# Fitting a nanobody to a mixed surface on acyl-ACP thioesterase

This site on the acyl-ACP thioesterase of Candidatus Ornithobacterium hominis posed a problem of mixed chemistry. Its helices and strands placed nonpolar side chains beside glutamates, an arginine and a histidine, so a binder had to cover greasy surface without leaving polar groups unpaired.

Target sequence: MIYKTKIKVRWSDLDANQHLANSQFLNFTSAARMEALEFCGLPLHRLYELHRGPVILEEKINYYKEVMPGRTLIIHTEIDGFSSNGVLFSFKQNIYSEEGLHHAHATLFGCWLNMQERKMAKDLPEEMLESLKKILSKNVRELNFQDIKKLNPKPQNIHLEELL

Starting nanobody (VHH): QVQLVESGGGLVQPGGSLRLSCAASGFTFSFGFVYWVRQAPGKGPEWLSHMNLVLESEKYTDSVKGRFTISRDNAKNTLYLQMNSLKPDDTAVYYCVAFSQRGIFQFYWGQGTQVTVSS

Structure prediction before any mutation:
């Protein structure tokens, strides 16, 4: 399923050059993902009650065309990756003008956190798993823990004498 | 550093009106989600209304739809709940709750304001 969200570009969303700020693209993709979750029966307060919060592990965005003020954007949202237990997910999102101009492409890879234990969830409540399945892409890719292990570069703390 | 401070609660007769305010610091009502939640004595929290600040969309639970209106004033960094046609069953502590899209998944709660509806 491809979920579709309309967003009006506001003056507060613009940068100094009077185009949609790069940071606002990611705010827009985030809002669209949350609307898609609400549509499938998982509004934010339900996630709160279920003690499940999403964590972003990797996010990638390609910017194609600047967005002029006063425009309305259409955001396509798909869950294109999913683990068998639903704890791992990936989103694919595309931002278009009302005329079909492709403004941006975004991907996000993440997992569900158990908010009580403050660590990655072992499983999902059945309600949540069934809800998420309603919005899966037709060609959803199966995810597993190796997809986390493939994330690069790995974190490396810096020695304090090199920090400044 | 997010701080939410509710005000405007009090005693009101059935059929009356109140407007609640939520003043925010460390959070702007420009993106994210904001909620009004109430908790009556001996009951669990009831999520009454929320606003998706980016989409500029609003939702209401059935028990308050048509009587309560969520709104914001970005210049004052303040969220409102207009409550009309109040009933004794609306008696509760009312909370402003914010969710920021920045950082980790986190909800911020105000301290609450008491609303009492009785003759």

Residues are numbered sequentially along each chain, not by an antibody scheme. All structures and outcomes here were computed, and none was measured in a laboratory.

At the start, the binder's CDR2 loop lay against the target's Ile7, Arg10 and Ala31. Binder Tyr35 and Trp47 met target His45, while CDR3 reached target Leu44 and Pro54. A script chose each candidate's changes and applied them to the best design so far.

## F33Y, L55V and F105Y

These changes left predicted affinity about the same. In CDR1, binder Tyr33 kept the packing on target Met34 and Leu44 and added a hydrogen bond to Glu35. Binder Val55 retained leucine's partners. In CDR3, Tyr105 traded target Leu44 and Leu47 for hydrogen bonds to the backbone of Tyr48 and Arg52. Such bonds replace bonds to water, which may explain the lack of gain. The starting design stayed.

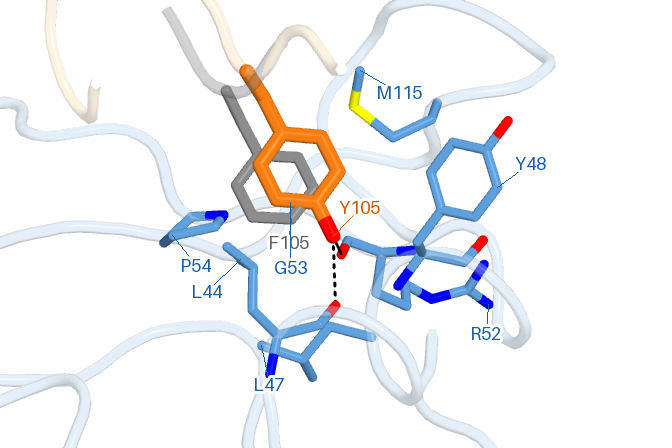
F105Y near target Leu44, Tyr48, Arg52 and Pro54, with the old side chain gray, the new one orange and target residues blue. Dashes in these pictures mark polar contacts in a single prediction; a bond that most other predictions lack is treated as absent in the text.

## H50K, L55I and F105Q

This candidate was far less likely to bind, by the model, and was dropped. It had no reliable pose from which to read contacts. Binder His50 had hydrogen-bonded to target Glu38, while Leu55 and Phe105 had covered largely nonpolar patches. Lysine could suit a glutamate in charge yet miss histidine's geometry, but no single change could be blamed.

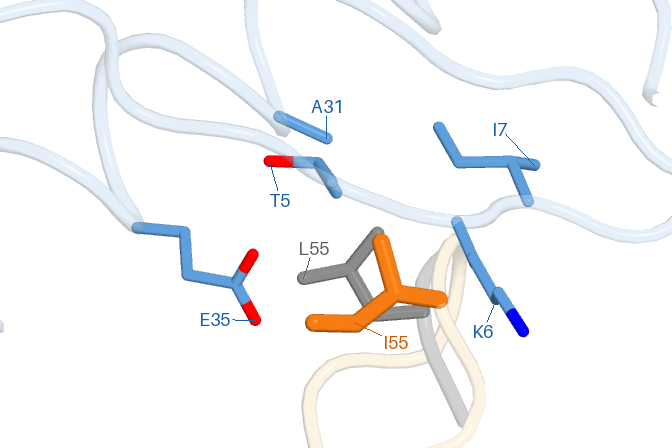
L55I beside target Thr5, Ile7, Ala31 and Glu35.

## F31R and F33L

Expected affinity hardly moved, and the starting design remained. Binder residue 31 only grazed target Asn27, whether phenylalanine or arginine. Binder Leu33 still packed on target Met34 and Leu44, suggesting that this contact did not require an aromatic ring.

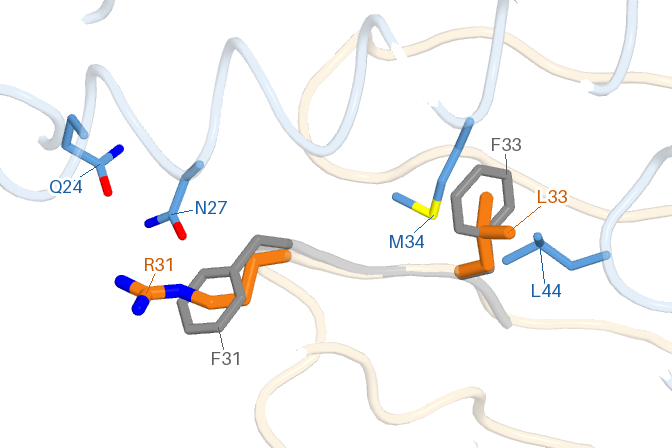
F31R and F33L near target Asn27, Met34 and Leu44.

## Y35K and F105L

The pair was expected to reduce affinity sharply and was discarded. The model could not place the binder with confidence. In CDR1, Tyr35 had packed on target His45 and hydrogen-bonded to it, including to its backbone. A flexible lysine would struggle to reproduce that arrangement, although the smaller side chain at binder position 105 might also have contributed.

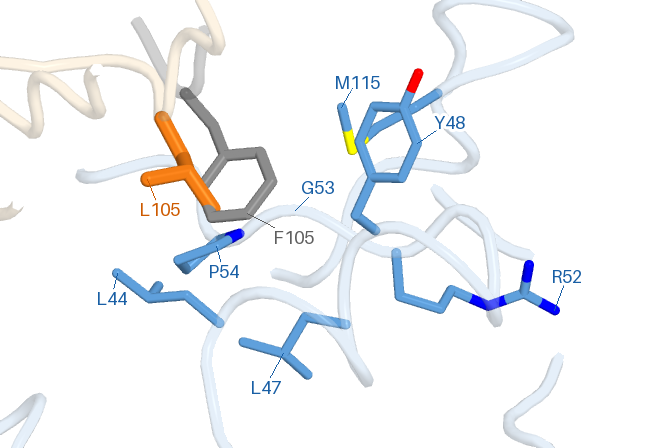
F105L near target Leu44, Leu47, Gly53 and Pro54.

## E56L, Q101F and F105L

This candidate was about as likely to bind as the start, by the model, and did not replace it. Binder Leu56 gave up glutamate's salt bridge to target Arg10. Binder Phe101 lost a hydrogen bond to target Ser30 but extended its packing from Met34 to Pro54 and Ile56, and binder Gly103 formed a backbone hydrogen bond with Ile56. These gains may have offset the losses. Binder Leu105 still met target Gly53 and Pro54, so leucine there was compatible with a stable pose.

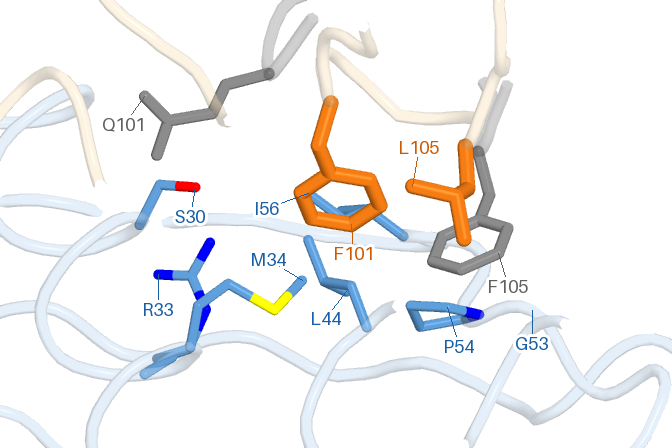
Q101F and F105L near target Ser30, Met34, Pro54 and Ile56.

## F33K and L53M

The changes made little difference to predicted affinity and were not kept. Binder Lys33 formed salt bridges with target Glu35 and Glu38, still touching Leu44 but leaving Met34. Binder Met53 lost the backbone hydrogen bond to target Arg10, and binder Tyr35 lost part of its hold on His45. The acidic helix apparently accommodated a positive charge, with no net benefit in this combination.

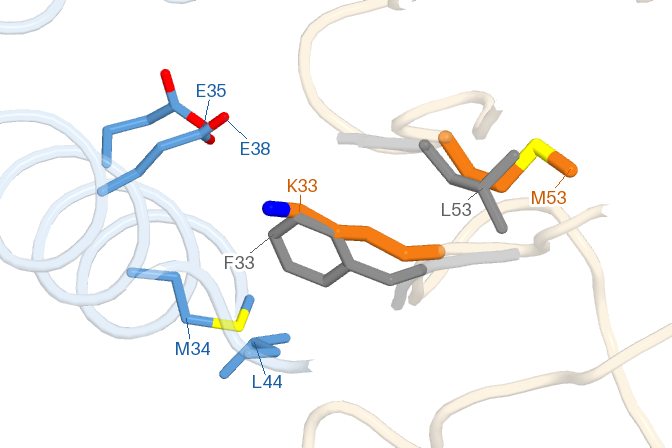
F33K and L53M, with target Met34, Glu35, Glu38 and Leu44.

## Y35K, L53F and F105A

Together these were expected to hurt binding severely, and the candidate was rejected. No dependable pose emerged. Alanine removed the ring that had lain on target Pro54, and phenylalanine added bulk where the binder's backbone met target Arg10. The change shared with an earlier collapse, however, was Y35K, which strengthened the suspicion that target His45 needed its tyrosine partner.

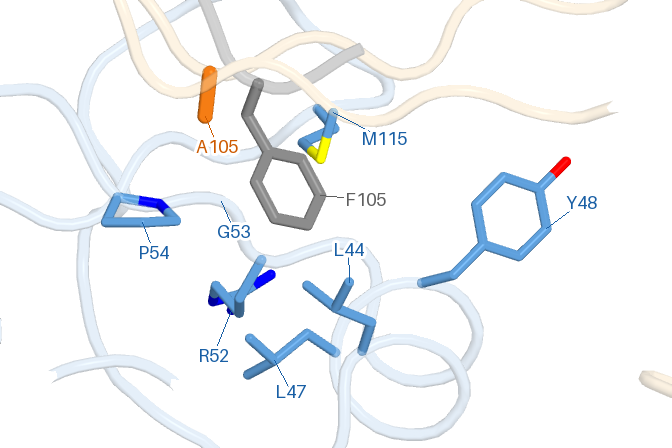
F105A near target Leu44, Leu47, Pro54 and Met115.

## V54Y and F107W

The model found this candidate less likely to bind, so the starting design stood. In CDR2, Val54 had fitted against target Ile7, Phe28 and Ala31. Tyr54 kept Ala31 but left the other two for Asn27, suggesting that the ring was too large for the patch. Binder Trp107 added contact with target His45, while binder Tyr35 lost its bond to that residue's backbone. Either change could have been responsible.

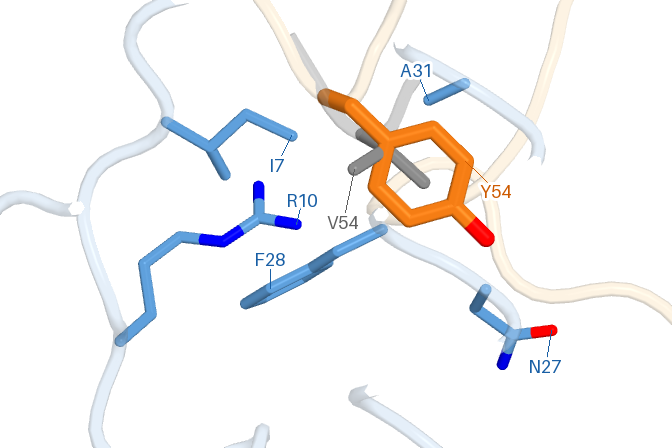
V54Y among target Ile7, Asn27, Phe28 and Ala31.

## Y35D, V54R and L55Y

Predicted affinity fell steeply, and the changes were abandoned. With no trustworthy pose, only the old contacts offered clues. Aspartate was probably too short to reach target His45 as tyrosine had. Arginine brought charge to a nonpolar patch near target Arg10, and Tyr55 enlarged the neighboring binder side chain.

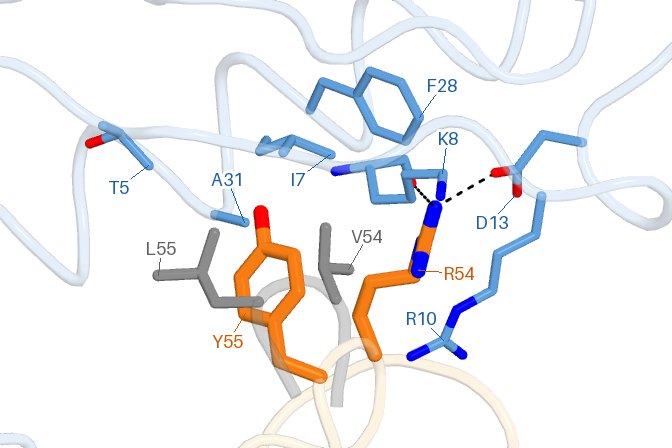
V54R and L55Y near target Thr5, Ile7, Arg10, Phe28 and Ala31.

## L55I and F105G

This pair was expected neither to help nor to hurt appreciably, and the start was retained. Binder Ile55 preserved the packing on target Thr5, Ile7, Ala31 and Glu35. Gly105 made no lasting contact, so the phenylalanine ring appeared dispensable despite its broad footprint. In hindsight, this made H50K the leading suspect in the candidate it shared with L55I and F105Q.

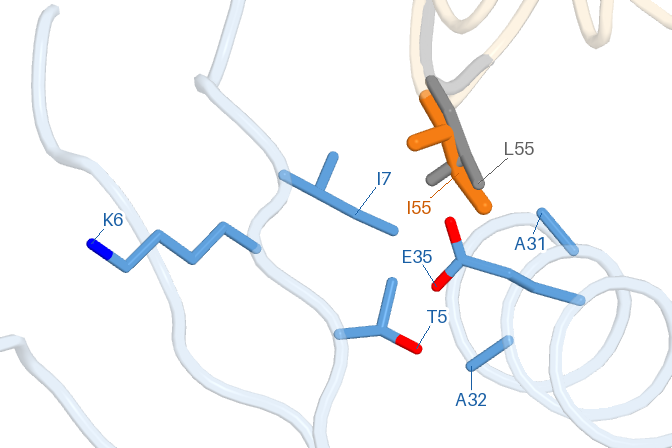
L55I against target Thr5, Ile7, Ala31 and Glu35.

## F33K, Y35D and F105L

By the model, this candidate was much less likely to bind, and it was set aside. Its pose was too uncertain to interpret. F33K and F105L had each been tolerated in other combinations, which pointed again to the loss of binder Tyr35 from target His45, though that change was never tested alone.

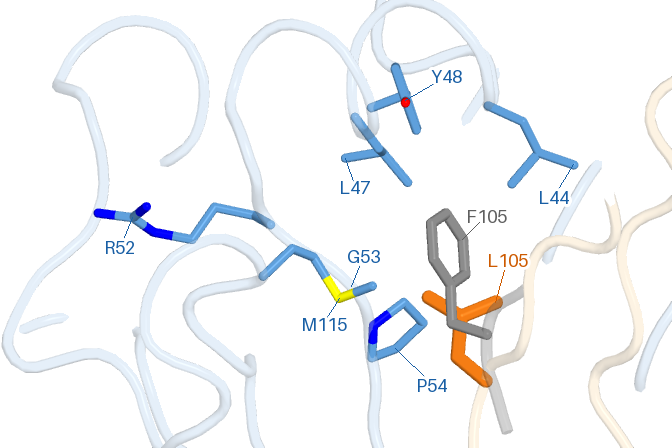
F105L beside target Leu44, Tyr48, Gly53 and Pro54.

## V54I and G103R

These changes were expected to enhance affinity, and the candidate became the best design so far. Binder Ile54 kept valine's partners, target Ile7, Phe28 and Ala31, and its extra carbon may have filled the patch more snugly. In CDR3, Arg103 only brushed target Pro54, Val55 and Ile56, where glycine had made no lasting contact. Neighboring binder Arg102 gained packing on target Leu26, hinting that the loop had shifted. The credit could not be divided between the changes.

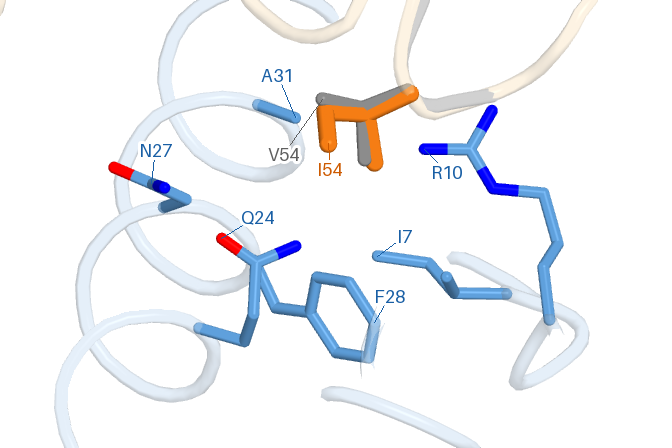
V54I against target Ile7, Phe28 and Ala31.

## S30A, R102F and R103I

The three changes were expected to hurt binding greatly and were not carried forward. Binder Ala30 kept a backbone hydrogen bond to target Arg10. Binder Arg102 had packed on target Leu26 and Ser30 and formed a salt bridge with Glu59, but neither Phe102 nor Ile103 held any steady contact. Binder Tyr35 also lost a hydrogen bond to target His45. Replacing both arginines with nonpolar residues probably disengaged this stretch of CDR3.

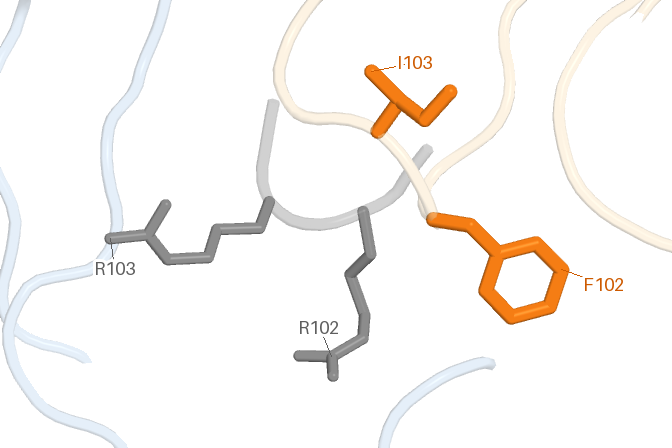
R102F and R103I, with the old binder laid onto the new pose and no target residue close enough to be drawn.

## G32F and F33Y

This candidate was less likely to bind than the best design so far, by the model, and was dropped. Binder Phe32 added packing on target Asn27, Ser30 and Met34, and Tyr33 kept phenylalanine's partners. However, binder Phe31 left target Asn27, Ile54 left target Ile7, and Tyr35 lost a hydrogen bond to His45. A ring in place of glycine may have pushed established contacts apart.

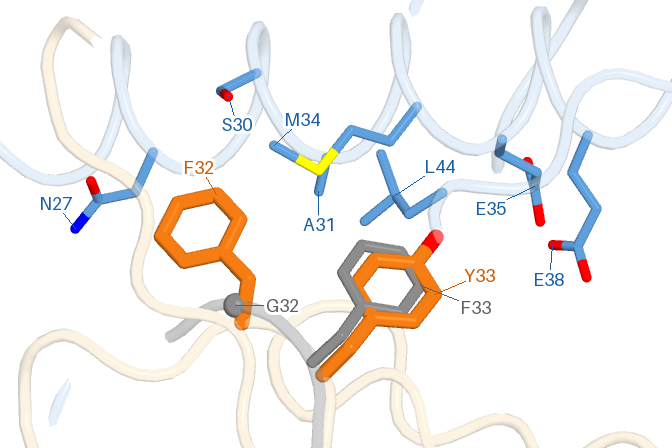
G32F and F33Y near target Asn27, Ser30, Met34 and Leu44.

## G32F and Q101M

The pair was expected to reduce affinity and was rejected. Binder residue 101 had no steady contact before or after the change. Phe32 settled on the same target residues as before, and binder Tyr35 lost its hydrogen bonds to target His45. A new salt bridge between binder Lys59 and target Glu38 did not compensate. The repeated pattern implicated G32F.

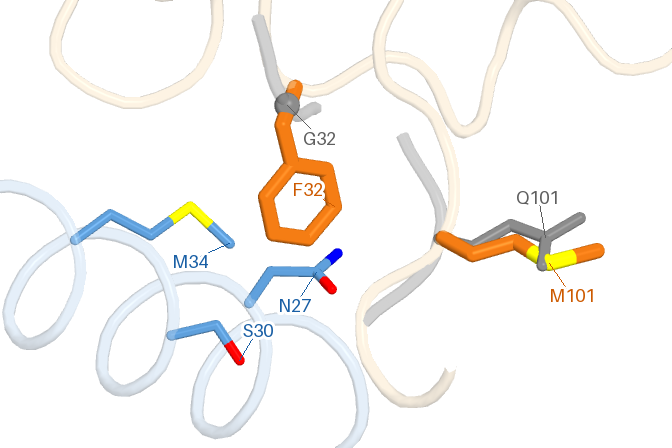
G32F and Q101M, with target Asn27, Ser30 and Met34.

## F33Y, F99V and F105L

This candidate was more likely to bind, by the model, and became the best design so far. Binder Tyr33 kept target Met34 and Leu44, and the smaller Val99 still packed on Leu44. Binder Leu105 gave up target Leu47, Tyr48 and Met115, but kept Gly53 and Pro54 and gained Leu44. Binder Arg103 formed a backbone hydrogen bond with target Ile56, while Arg102 left Leu26. Smaller side chains may have let CDR3 settle against the strand, though no change was isolated.

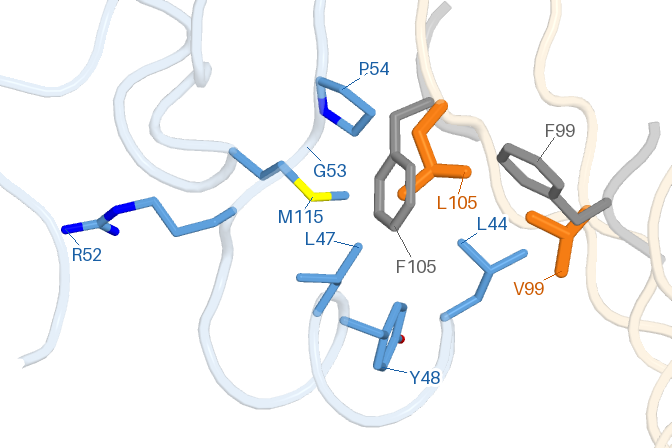
F99V and F105L near target Leu44, Gly53, Pro54 and Met115.

## The resulting design

The best design overall carried F33Y, V54I, F99V, G103R and F105L. Its interface was modelled with confidence, and it was predicted to be far more likely to bind than the start.

Final sequence: QVQLVESGGGLVQPGGSLRLSCAASGFTFSFGYVYWVRQAPGKGPEWLSHMNLILESEKYTDSVKGRFTISRDNAKNTLYLQMNSLKPDDTAVYYCVAVSQRRILQFYWGQGTQVTVSS

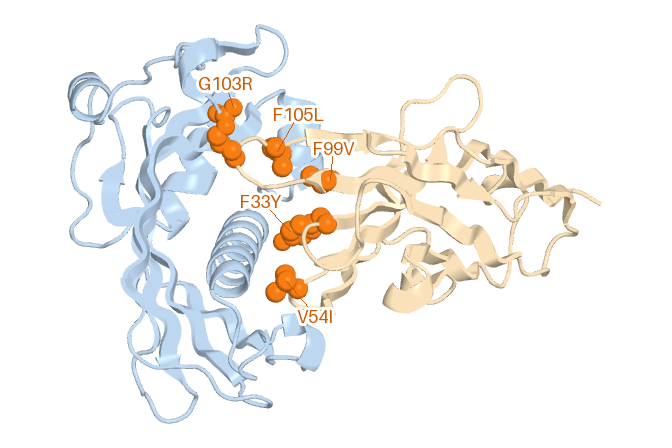
The whole final complex, with the target pale blue, the binder pale orange and side chains that differ from the start as orange spheres.

## What the predictions favored

The clearest preference was for binder Tyr35, packed and hydrogen-bonded against target His45. Every candidate with lysine or aspartate there lost its pose, although each carried other changes. Binder Trp47, Phe107 and Trp109 covered nearby target Tyr48. Keeping binder His50 opposite target Glu38 also seemed prudent, on thinner evidence.

The patch around target Ile7, Phe28 and Ala31 favored branched aliphatic residues: isoleucine or valine at binder position 54, and leucine, isoleucine or valine at 55. Around target Leu44, valine at 99 and leucine at 105 sufficed, while position 33 accepted varied side chains. Binder Arg103 met the target strand through packing and a backbone bond to Ile56, and binder Glu56 paired with target Arg10, though that salt bridge appeared replaceable.

The predictions argued against phenylalanine in place of binder Gly32, tyrosine or arginine at 54, and nonpolar replacements for both CDR3 arginines together. Above all, they favored additions that left the binder's hold on target His45 intact.